Client: How does a binder grip a site where greasy side chains and exposed backbone lie among acidic residues? That is the problem on UDP-N-acetylmuramoylalanine--D-glutamate ligase from Alicyclobacillus, and I have a helical minibinder of 94 residues.

The target, possibly one domain of the enzyme: MYGGFILLEVCDANPAATSELYGLENEYPGLSVMENSCMSECELCAARPYVFLNGELLAASPVEDLMLLIRSRLNQLFADDTETSM

The starting binder: SDHEFRRMYRIFMRIYQIVSRDRRYSRDDLREMRALLRGIRQALRRGDRRLAYEFMVAFQYVFGNMIRKSGKSSRYRRLYENLFRYLERLRRRL

The predicted pose of the binder on its target:
């Protein structure tokens, strides 16, 4: 439930590991972004944009499309929580 | 309500998985965090929400100290704040 805790995981070698991604913490109260250290088999990490949002894989290409997907999911989660709270 | 505690357990598992891959963190702290995760799982299997909560608070404390010792505390400040807030919400649902 987004009213509690939201974790966004990104590999530090992934194209999605940008200042815009980390800045989401300032836009979405309750969102935490954790950077995952790149392992020796991180060729896939570097090649295709992806994150995990509360354990769910979100992937899209290019990075701009992934950012739209992430924001869409976050906006939905926060909208549902706001409606419940109201 | 058991659903909320189980979801938080999964989040703590992911936090542990992320930091356990980073060789810069203390092996003793990681071992303690792993033991606390086992404690959370066992408490939840037995329906003991209060014990699970106590292990979760301990996990957050060990994690916070580990990150502070590594010099990364400013990077994880928001995570600490969110963990405190969420754990307080869980406490109210005991």
């Amino acid at each position: 439930m987004y009213g509690g805790f939201i974790l966004l995981e990104v590999c530090d070698a992934n194209p999605a590991a940008t200042s815009e991604l980390y800045g989401l913490e300032n836009e979405y109260p309750g969102l935490s972004v954790m950077e995952n250290s790149c392992m020796s088999e991180c060729e896939l990490c570097a090649a295709r944009p992806y994150v995990f949002l509360n354990g769910e894989l979100l992937a899209a290409s290019p990075v701009e499309d992934l950012m739209l997907l992430i924001r869409s999911r976050l906006n939905q989660l926060f909208a549902d929580d706001t409606e419940t709270s109201m | 309500s058991d659903h909320e505690f189980r979801r938080m357990y999964r989040i703590f598992m992911r936090i542990y998985q992320i930091v356990s891959r980073d060789r810069r963190y203390s092996r003793d702290d990681l071992r303690e965090m792993r033991a606390l995760l086992r404690g959370i799982r066992q408490a939840l299997r037995r329906g003991d929400r209060r014990l699970a909560y106590e292990f979760m608070v301990a996990f957050q404390y060990v994690f916070g100290n580990m990150i502070r010792k590594s010099g990364k505390s400013s990077r994880y400040r928001r995570l600490y704040e969110n963990l405190f807030r969420y754990l307080e919400r869980l406490r109210r649902r005991l």

Consultant: It sets its first and fourth helices against a surface formed largely by strands and loops. All the structures and binding effects here come from computation, not measurement.

Client: Binder Tyr86 rests on target Gly4 and Phe5. If I introduce p.Tyr86His, does predicted binding go down?

Consultant: No, it holds about steady. Histidine covers the same residues, so a smaller ring seems sufficient. The starting design remains the running best.

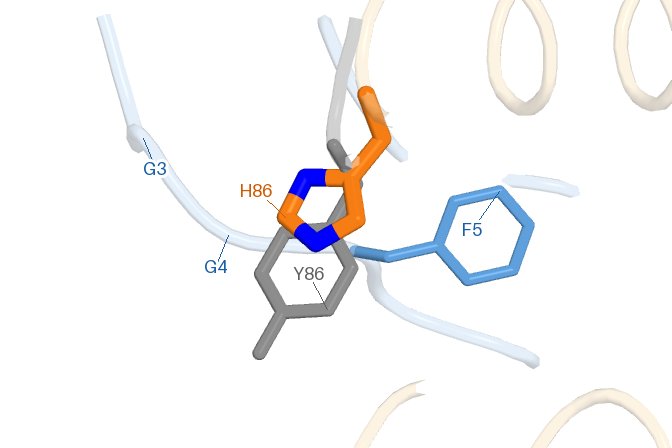
p.Tyr86His beside target Gly3, Gly4 and Phe5, with the old side chain gray, the new one orange and the target blue. Each close-up shows one of several predicted models, with close polar atoms joined by dashes; the text goes by what most predictions agree on, which may be fewer bonds.

Client: Binder Arg89 lies against target Gly3 and hydrogen-bonds to its backbone. Would p.Arg89Phe be expected to raise or lower binding?

Consultant: Raise it, most likely, so this mutant becomes the running best. Phenylalanine finds no steady partner in this model, leaving the gain unexplained by contacts.

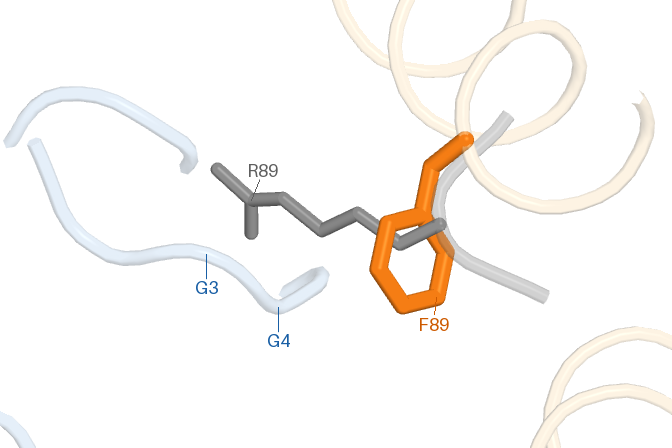
p.Arg89Phe near target Gly3 and Gly4.

Client: Binder Leu30, in the second helix, has no lasting target contact. What verdict would you give p.Leu30Val?

Consultant: Favourable; predicted binding goes up, and we keep it. Valine makes no steady contact either, but binder Phe63 now meets target Met34, binder Arg14 regains a lapsed contact with target Gly55, and binder Tyr76 hydrogen-bonds to the backbone of target Glu35. The helices may settle differently.

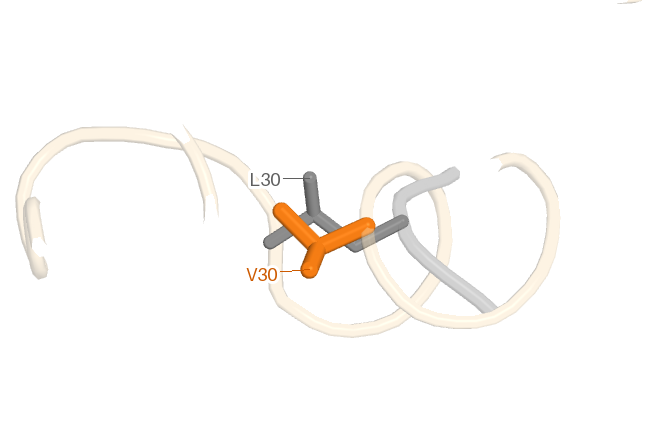
p.Leu30Val, with no target residue close enough to show.

Client: Binder Arg78 leans on target Glu25, hydrogen-bonding to its backbone and to target Asn26. Does p.Arg78Lys retain, exceed or fall short of the running best's binding?

Consultant: It roughly retains it in the model, so arginine stays. Lysine still lies against Glu25 without the hydrogen bonds, suggesting they add little.

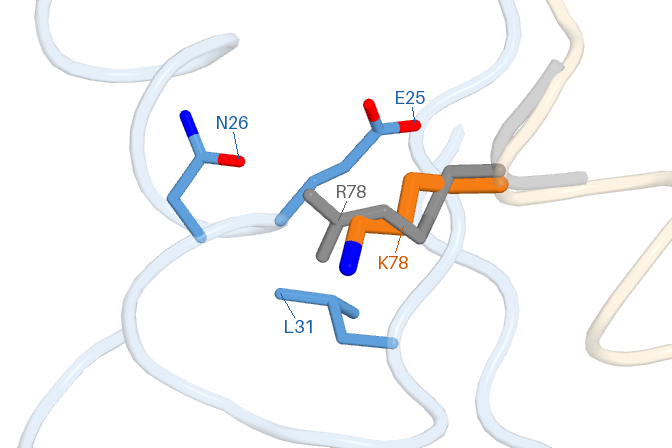
p.Arg78Lys with target Glu25, Asn26 and Leu31.

Client: Binder Arg7 bonds to the backbone of target Phe5, Ile18 contacts target Glu9, Met34 and Asn36, and Tyr76 touches target Met34 and Glu35. In the model, do p.Arg7Lys, p.Ile18Gln and p.Tyr76Arg together tighten or loosen the complex?

Consultant: They loosen it greatly, and none is kept. Lys7 and Arg76 preserve the backbone bonds, and Gln18 adds a hydrogen bond to target Asn36 while leaving Glu9. But target Met34 loses both binder rings, Tyr76 and Phe63. Uncovering it may be costly, though no mutation can be singled out.

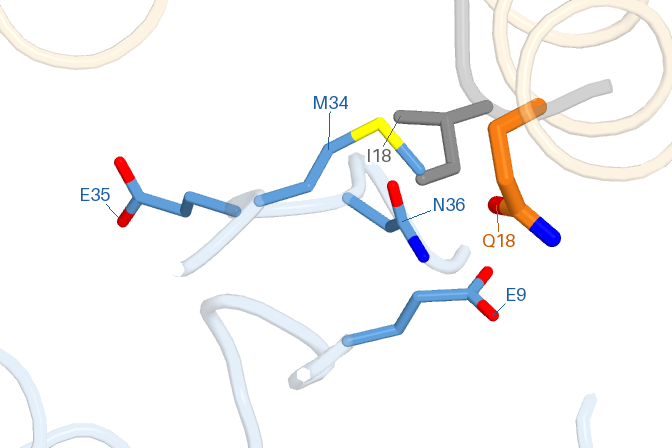
p.Ile18Gln with target Glu9, Met34, Glu35 and Asn36.

Client: Binder Leu83 sits on target Phe5. Is p.Leu83Met an improvement or a regression?

Consultant: A predicted improvement, and the new running best. Methionine has the same partner; perhaps its flexible chain fits the ring more closely.

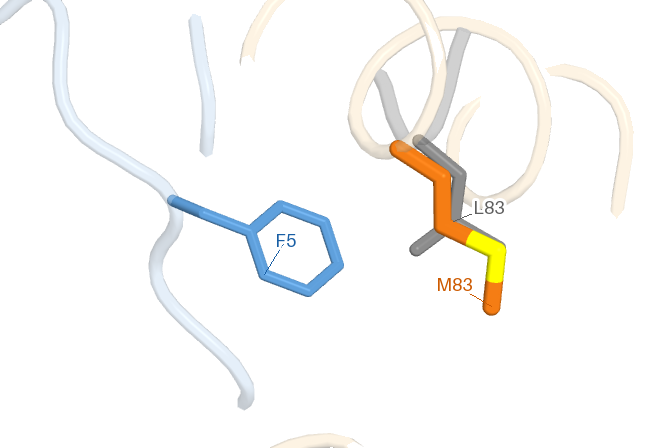
p.Leu83Met against target Phe5.

Client: Binder Arg14 forms a salt bridge with target Glu9 and touches target Gly55. With p.Arg14Lys, does modelled binding go down?

Consultant: Yes, it drops, so arginine stays. Lysine preserves the bridge but trades Gly55 for target Leu7, which binder Ile11 stops touching. Charge alone seems insufficient; arginine's broad, flat tip may fit better.

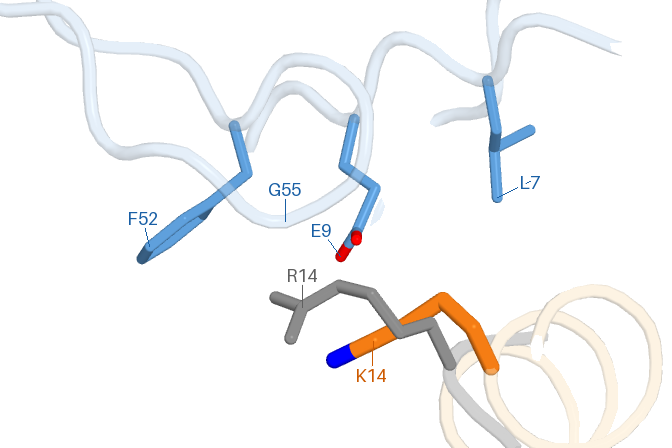
p.Arg14Lys with target Leu7, Glu9, Phe52 and Gly55.

Client: Binder Arg49, in the third helix, has no steady target partner. Would p.Arg49Lys be expected to raise or lower binding?

Consultant: Neither, most likely, and it isn't adopted. Lysine keeps the charge and likewise stays out of the interface.

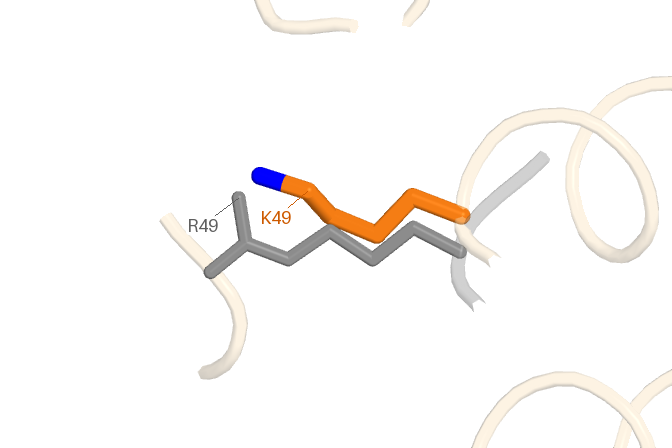
p.Arg49Lys, with no target residue near enough to draw.

Client: Binder Ile15 and Tyr76 cover target Met34, Tyr76 also bonds to target Glu35, and Arg78 engages target Glu25 and Asn26. What is your verdict on p.Ile15Val, p.Tyr76Trp and p.Arg78Ser together?

Consultant: Strongly unfavourable; predicted binding plunges, and we discard them. The model cannot place this mutant reliably, so its contacts are unknown. Reshaping the cover over Met34 might contribute, but blame cannot be divided.

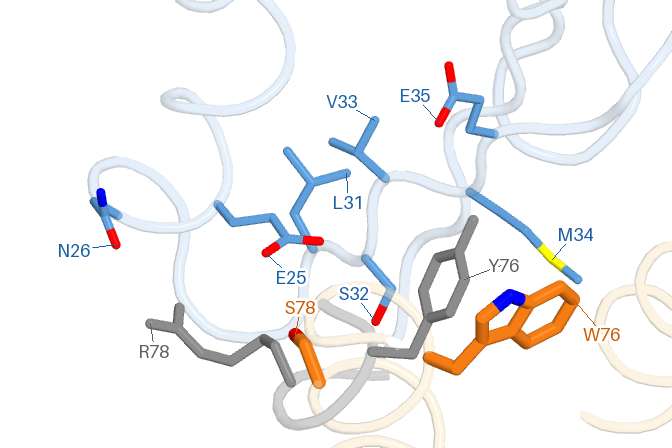
p.Arg78Ser and p.Tyr76Trp near target Glu25, Asn26, Ser32, Met34 and Glu35.

Client: Binder Glu4, Ser20 and Arg85 all lack steady target contacts. Does a mutant with p.Glu4Arg, p.Ser20Ala and p.Arg85Asn retain, exceed or fall short of the running best's binding?

Consultant: It exceeds it in the prediction, and all three carry forward. Arg4 forms a salt bridge with target Glu83, Asn85 rests on target Met1, and binder Ile15 reaches target Leu7. Ala20 has no partner, though alanine generally favours helices. The charge reversal plausibly suits this acidic target, but the credit belongs to the group.

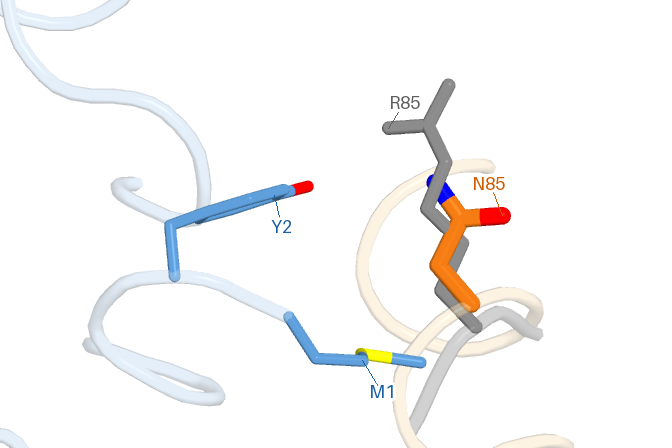
p.Arg85Asn beside target Met1 and Tyr2.

Client: Binder Arg14 pairs with target Glu9, Val19 grazes target Met34, and Asn85 touches target Met1. Do p.Arg14Leu, p.Val19Glu and p.Arg85's return through p.Asn85Arg tighten or loosen the modelled complex?

Consultant: They loosen it severely, and are dropped. The binder shifts position: Leu14 meets target Leu7, Asn54 and Gly55, Arg85 meets target Tyr2, and Glu19 presses on Met34, which binder Phe63 leaves. Losing the Glu9 bridge and putting charge against methionine could both hurt.

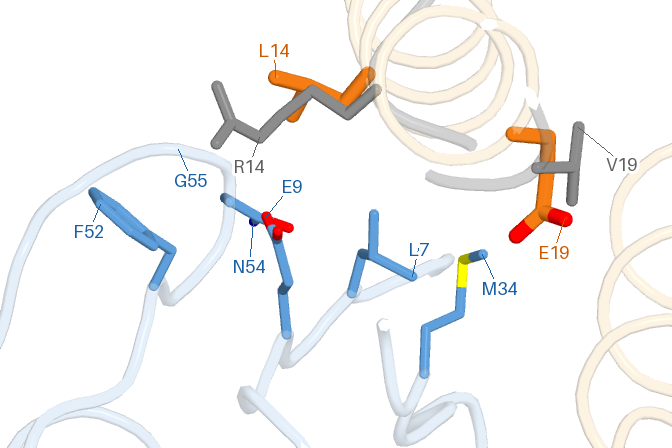
p.Arg14Leu and p.Val19Glu with target Leu7, Glu9, Met34, Phe52, Asn54 and Gly55.

Client: Binder Leu79 nestles among target Phe5, Ser32 and Met34. Is p.Leu79Ser an improvement or a regression?

Consultant: A predicted regression, so leucine stays. Serine only brushes those residues, probably being too small and polar to fill this greasy space.

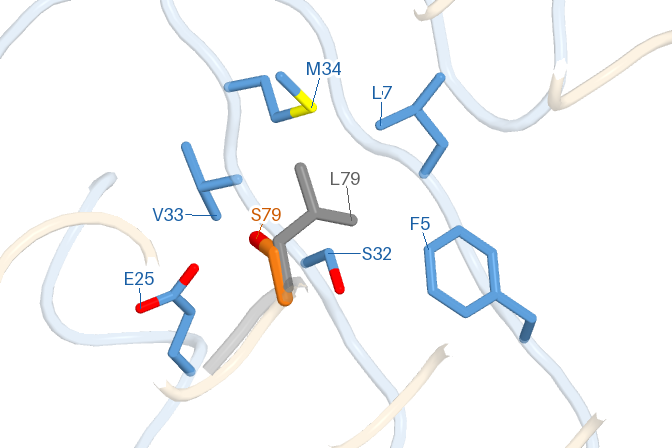
p.Leu79Ser among target Phe5, Leu7, Glu25, Ser32, Val33 and Met34.

Client: Binder Ile18 lies against target Glu9, Met34 and Asn36. If I introduce p.Ile18Asp, does predicted binding go down?

Consultant: Yes, it falls, and we keep isoleucine. Aspartate hydrogen-bonds to Asn36 but brings negative charge close to Glu9, and binder Phe63 leaves Met34. Repulsion and poorer nonpolar cover probably outweigh the bond, which glutamine also made in a weaker-ranked mutant.

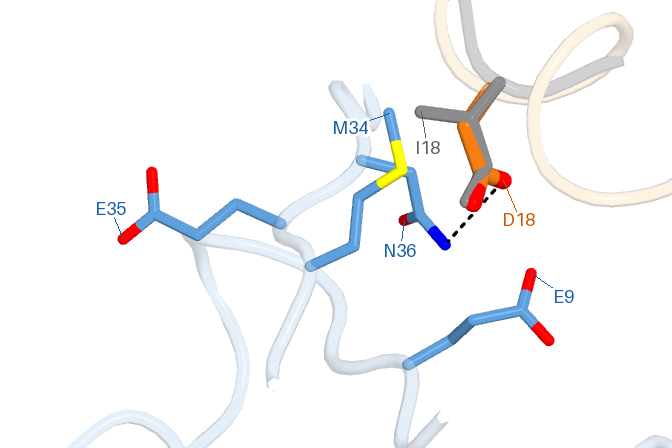
p.Ile18Asp with target Glu9, Met34, Glu35 and Asn36.

Client: Binder Arg14 bridges to target Glu9, Arg21 skims target Asn36, Ser37 and Met39, and Asn85 contacts target Met1. Would p.Arg14Val, p.Arg21Gln and p.Asn85Val be expected to raise or lower binding?

Consultant: Lower it, most likely, so none carries forward. Val14 touches only target Leu7, Gln21 stays marginal, and Val85 moves to target Tyr2. The lost salt bridge is a suspect, though not an isolated one.

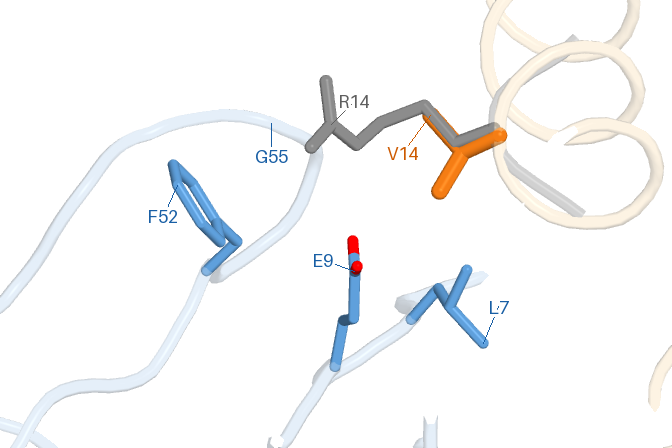
p.Arg14Val with target Leu7, Glu9, Phe52 and Gly55.

Client: Binder Arg93 has no lasting target contact. What verdict would you give p.Arg93Tyr?

Consultant: Unfavourable; modelled binding goes down, and arginine stays. Tyrosine hardly reaches target Glu83, and binder Asn85 loses target Met1, although binder Phe12 gains target Phe5. Positive charge may help at a distance, but the contacts don't settle it.

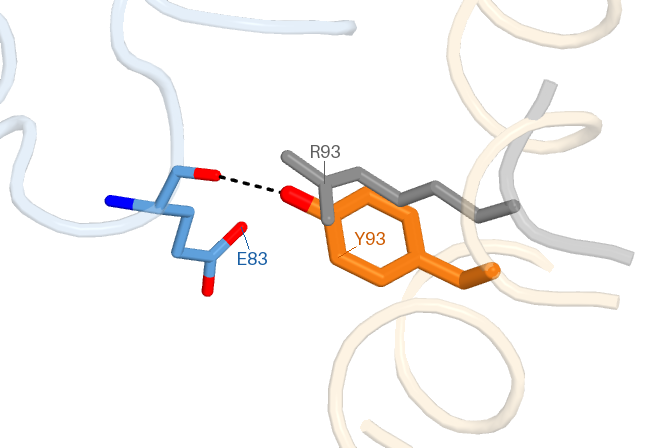
p.Arg93Tyr near target Glu83.

Client: Binder Ile11 covers target Phe5 and Leu7, Arg21 skims the region of target Asn36, and Leu79 meets target Phe5, Ser32 and Met34. How does a mutant with p.Ile11Val, p.Arg21Asn and p.Leu79Tyr compare with the running best?

Consultant: It falls far short in predicted binding and is set aside. No trustworthy bound arrangement emerges. Tyrosine might crowd the leucine's space and valine might leave a gap, but both are conjectures.

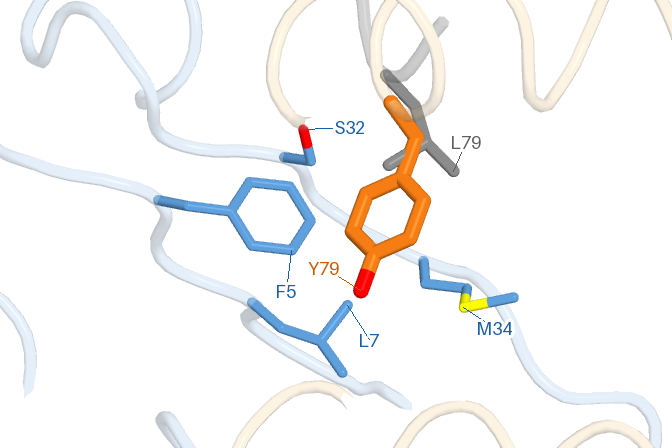
p.Leu79Tyr with target Phe5, Leu7, Ser32 and Met34.

Client: With binder Leu79 still among target Phe5, Ser32 and Met34, does p.Leu79Thr tighten or loosen the modelled complex?

Consultant: It loosens it, so leucine remains. Threonine holds only Ser32. Like serine, it seems too short and polar to span Phe5 and Met34.

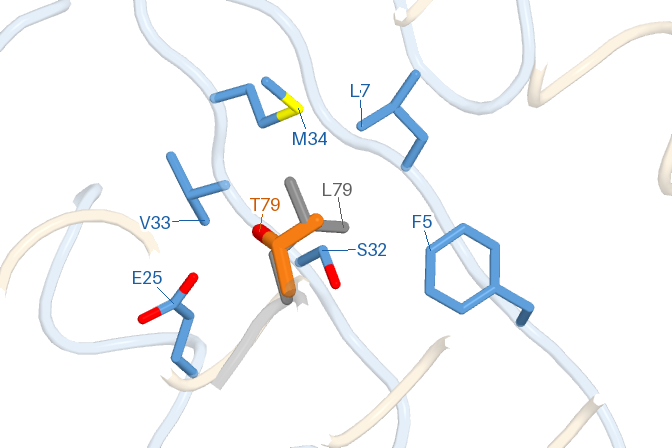
p.Leu79Thr among target Phe5, Leu7, Glu25, Ser32, Val33 and Met34.

Client: Which design is best overall?

Consultant: The one carrying p.Glu4Arg, p.Ser20Ala, p.Leu30Val, p.Leu83Met, p.Arg85Asn and p.Arg89Phe. It is predicted to bind far better than the start, with a confidently modelled interface in which binder Phe89 now reaches target Met1.

Its sequence: SDHRFRRMYRIFMRIYQIVARDRRYSRDDVREMRALLRGIRQALRRGDRRLAYEFMVAFQYVFGNMIRKSGKSSRYRRLYENMFNYLEFLRRRL

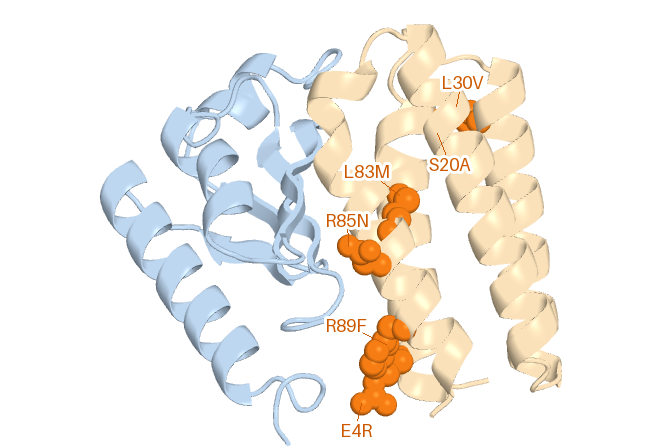
The whole final complex, with the target pale blue, the binder pale orange and side chains that differ from the start as orange spheres.

Client: What does this target want from a binder?

Consultant: The predictions favour nonpolar cover over target Phe5, Leu7 and Met34, supplied by binder Met8, Ile11, Ile15, Ile18, Phe63, Tyr76, Leu79 and Met83. Around it, they favour arginine at binder position 14 for target Glu9, and possibly at position 4 for target Glu83. Binder Arg7, Tyr76 and Asn82 hydrogen-bond to exposed target backbone, while binder position 78 tolerates lysine and position 86 histidine. Away from the interface, binder Val30 and Arg93 are preferred to the alternatives tried.

The models argue against small polar residues at binder position 79, an acid at position 18 beside target Glu9, and replacing binder Arg14, even with lysine.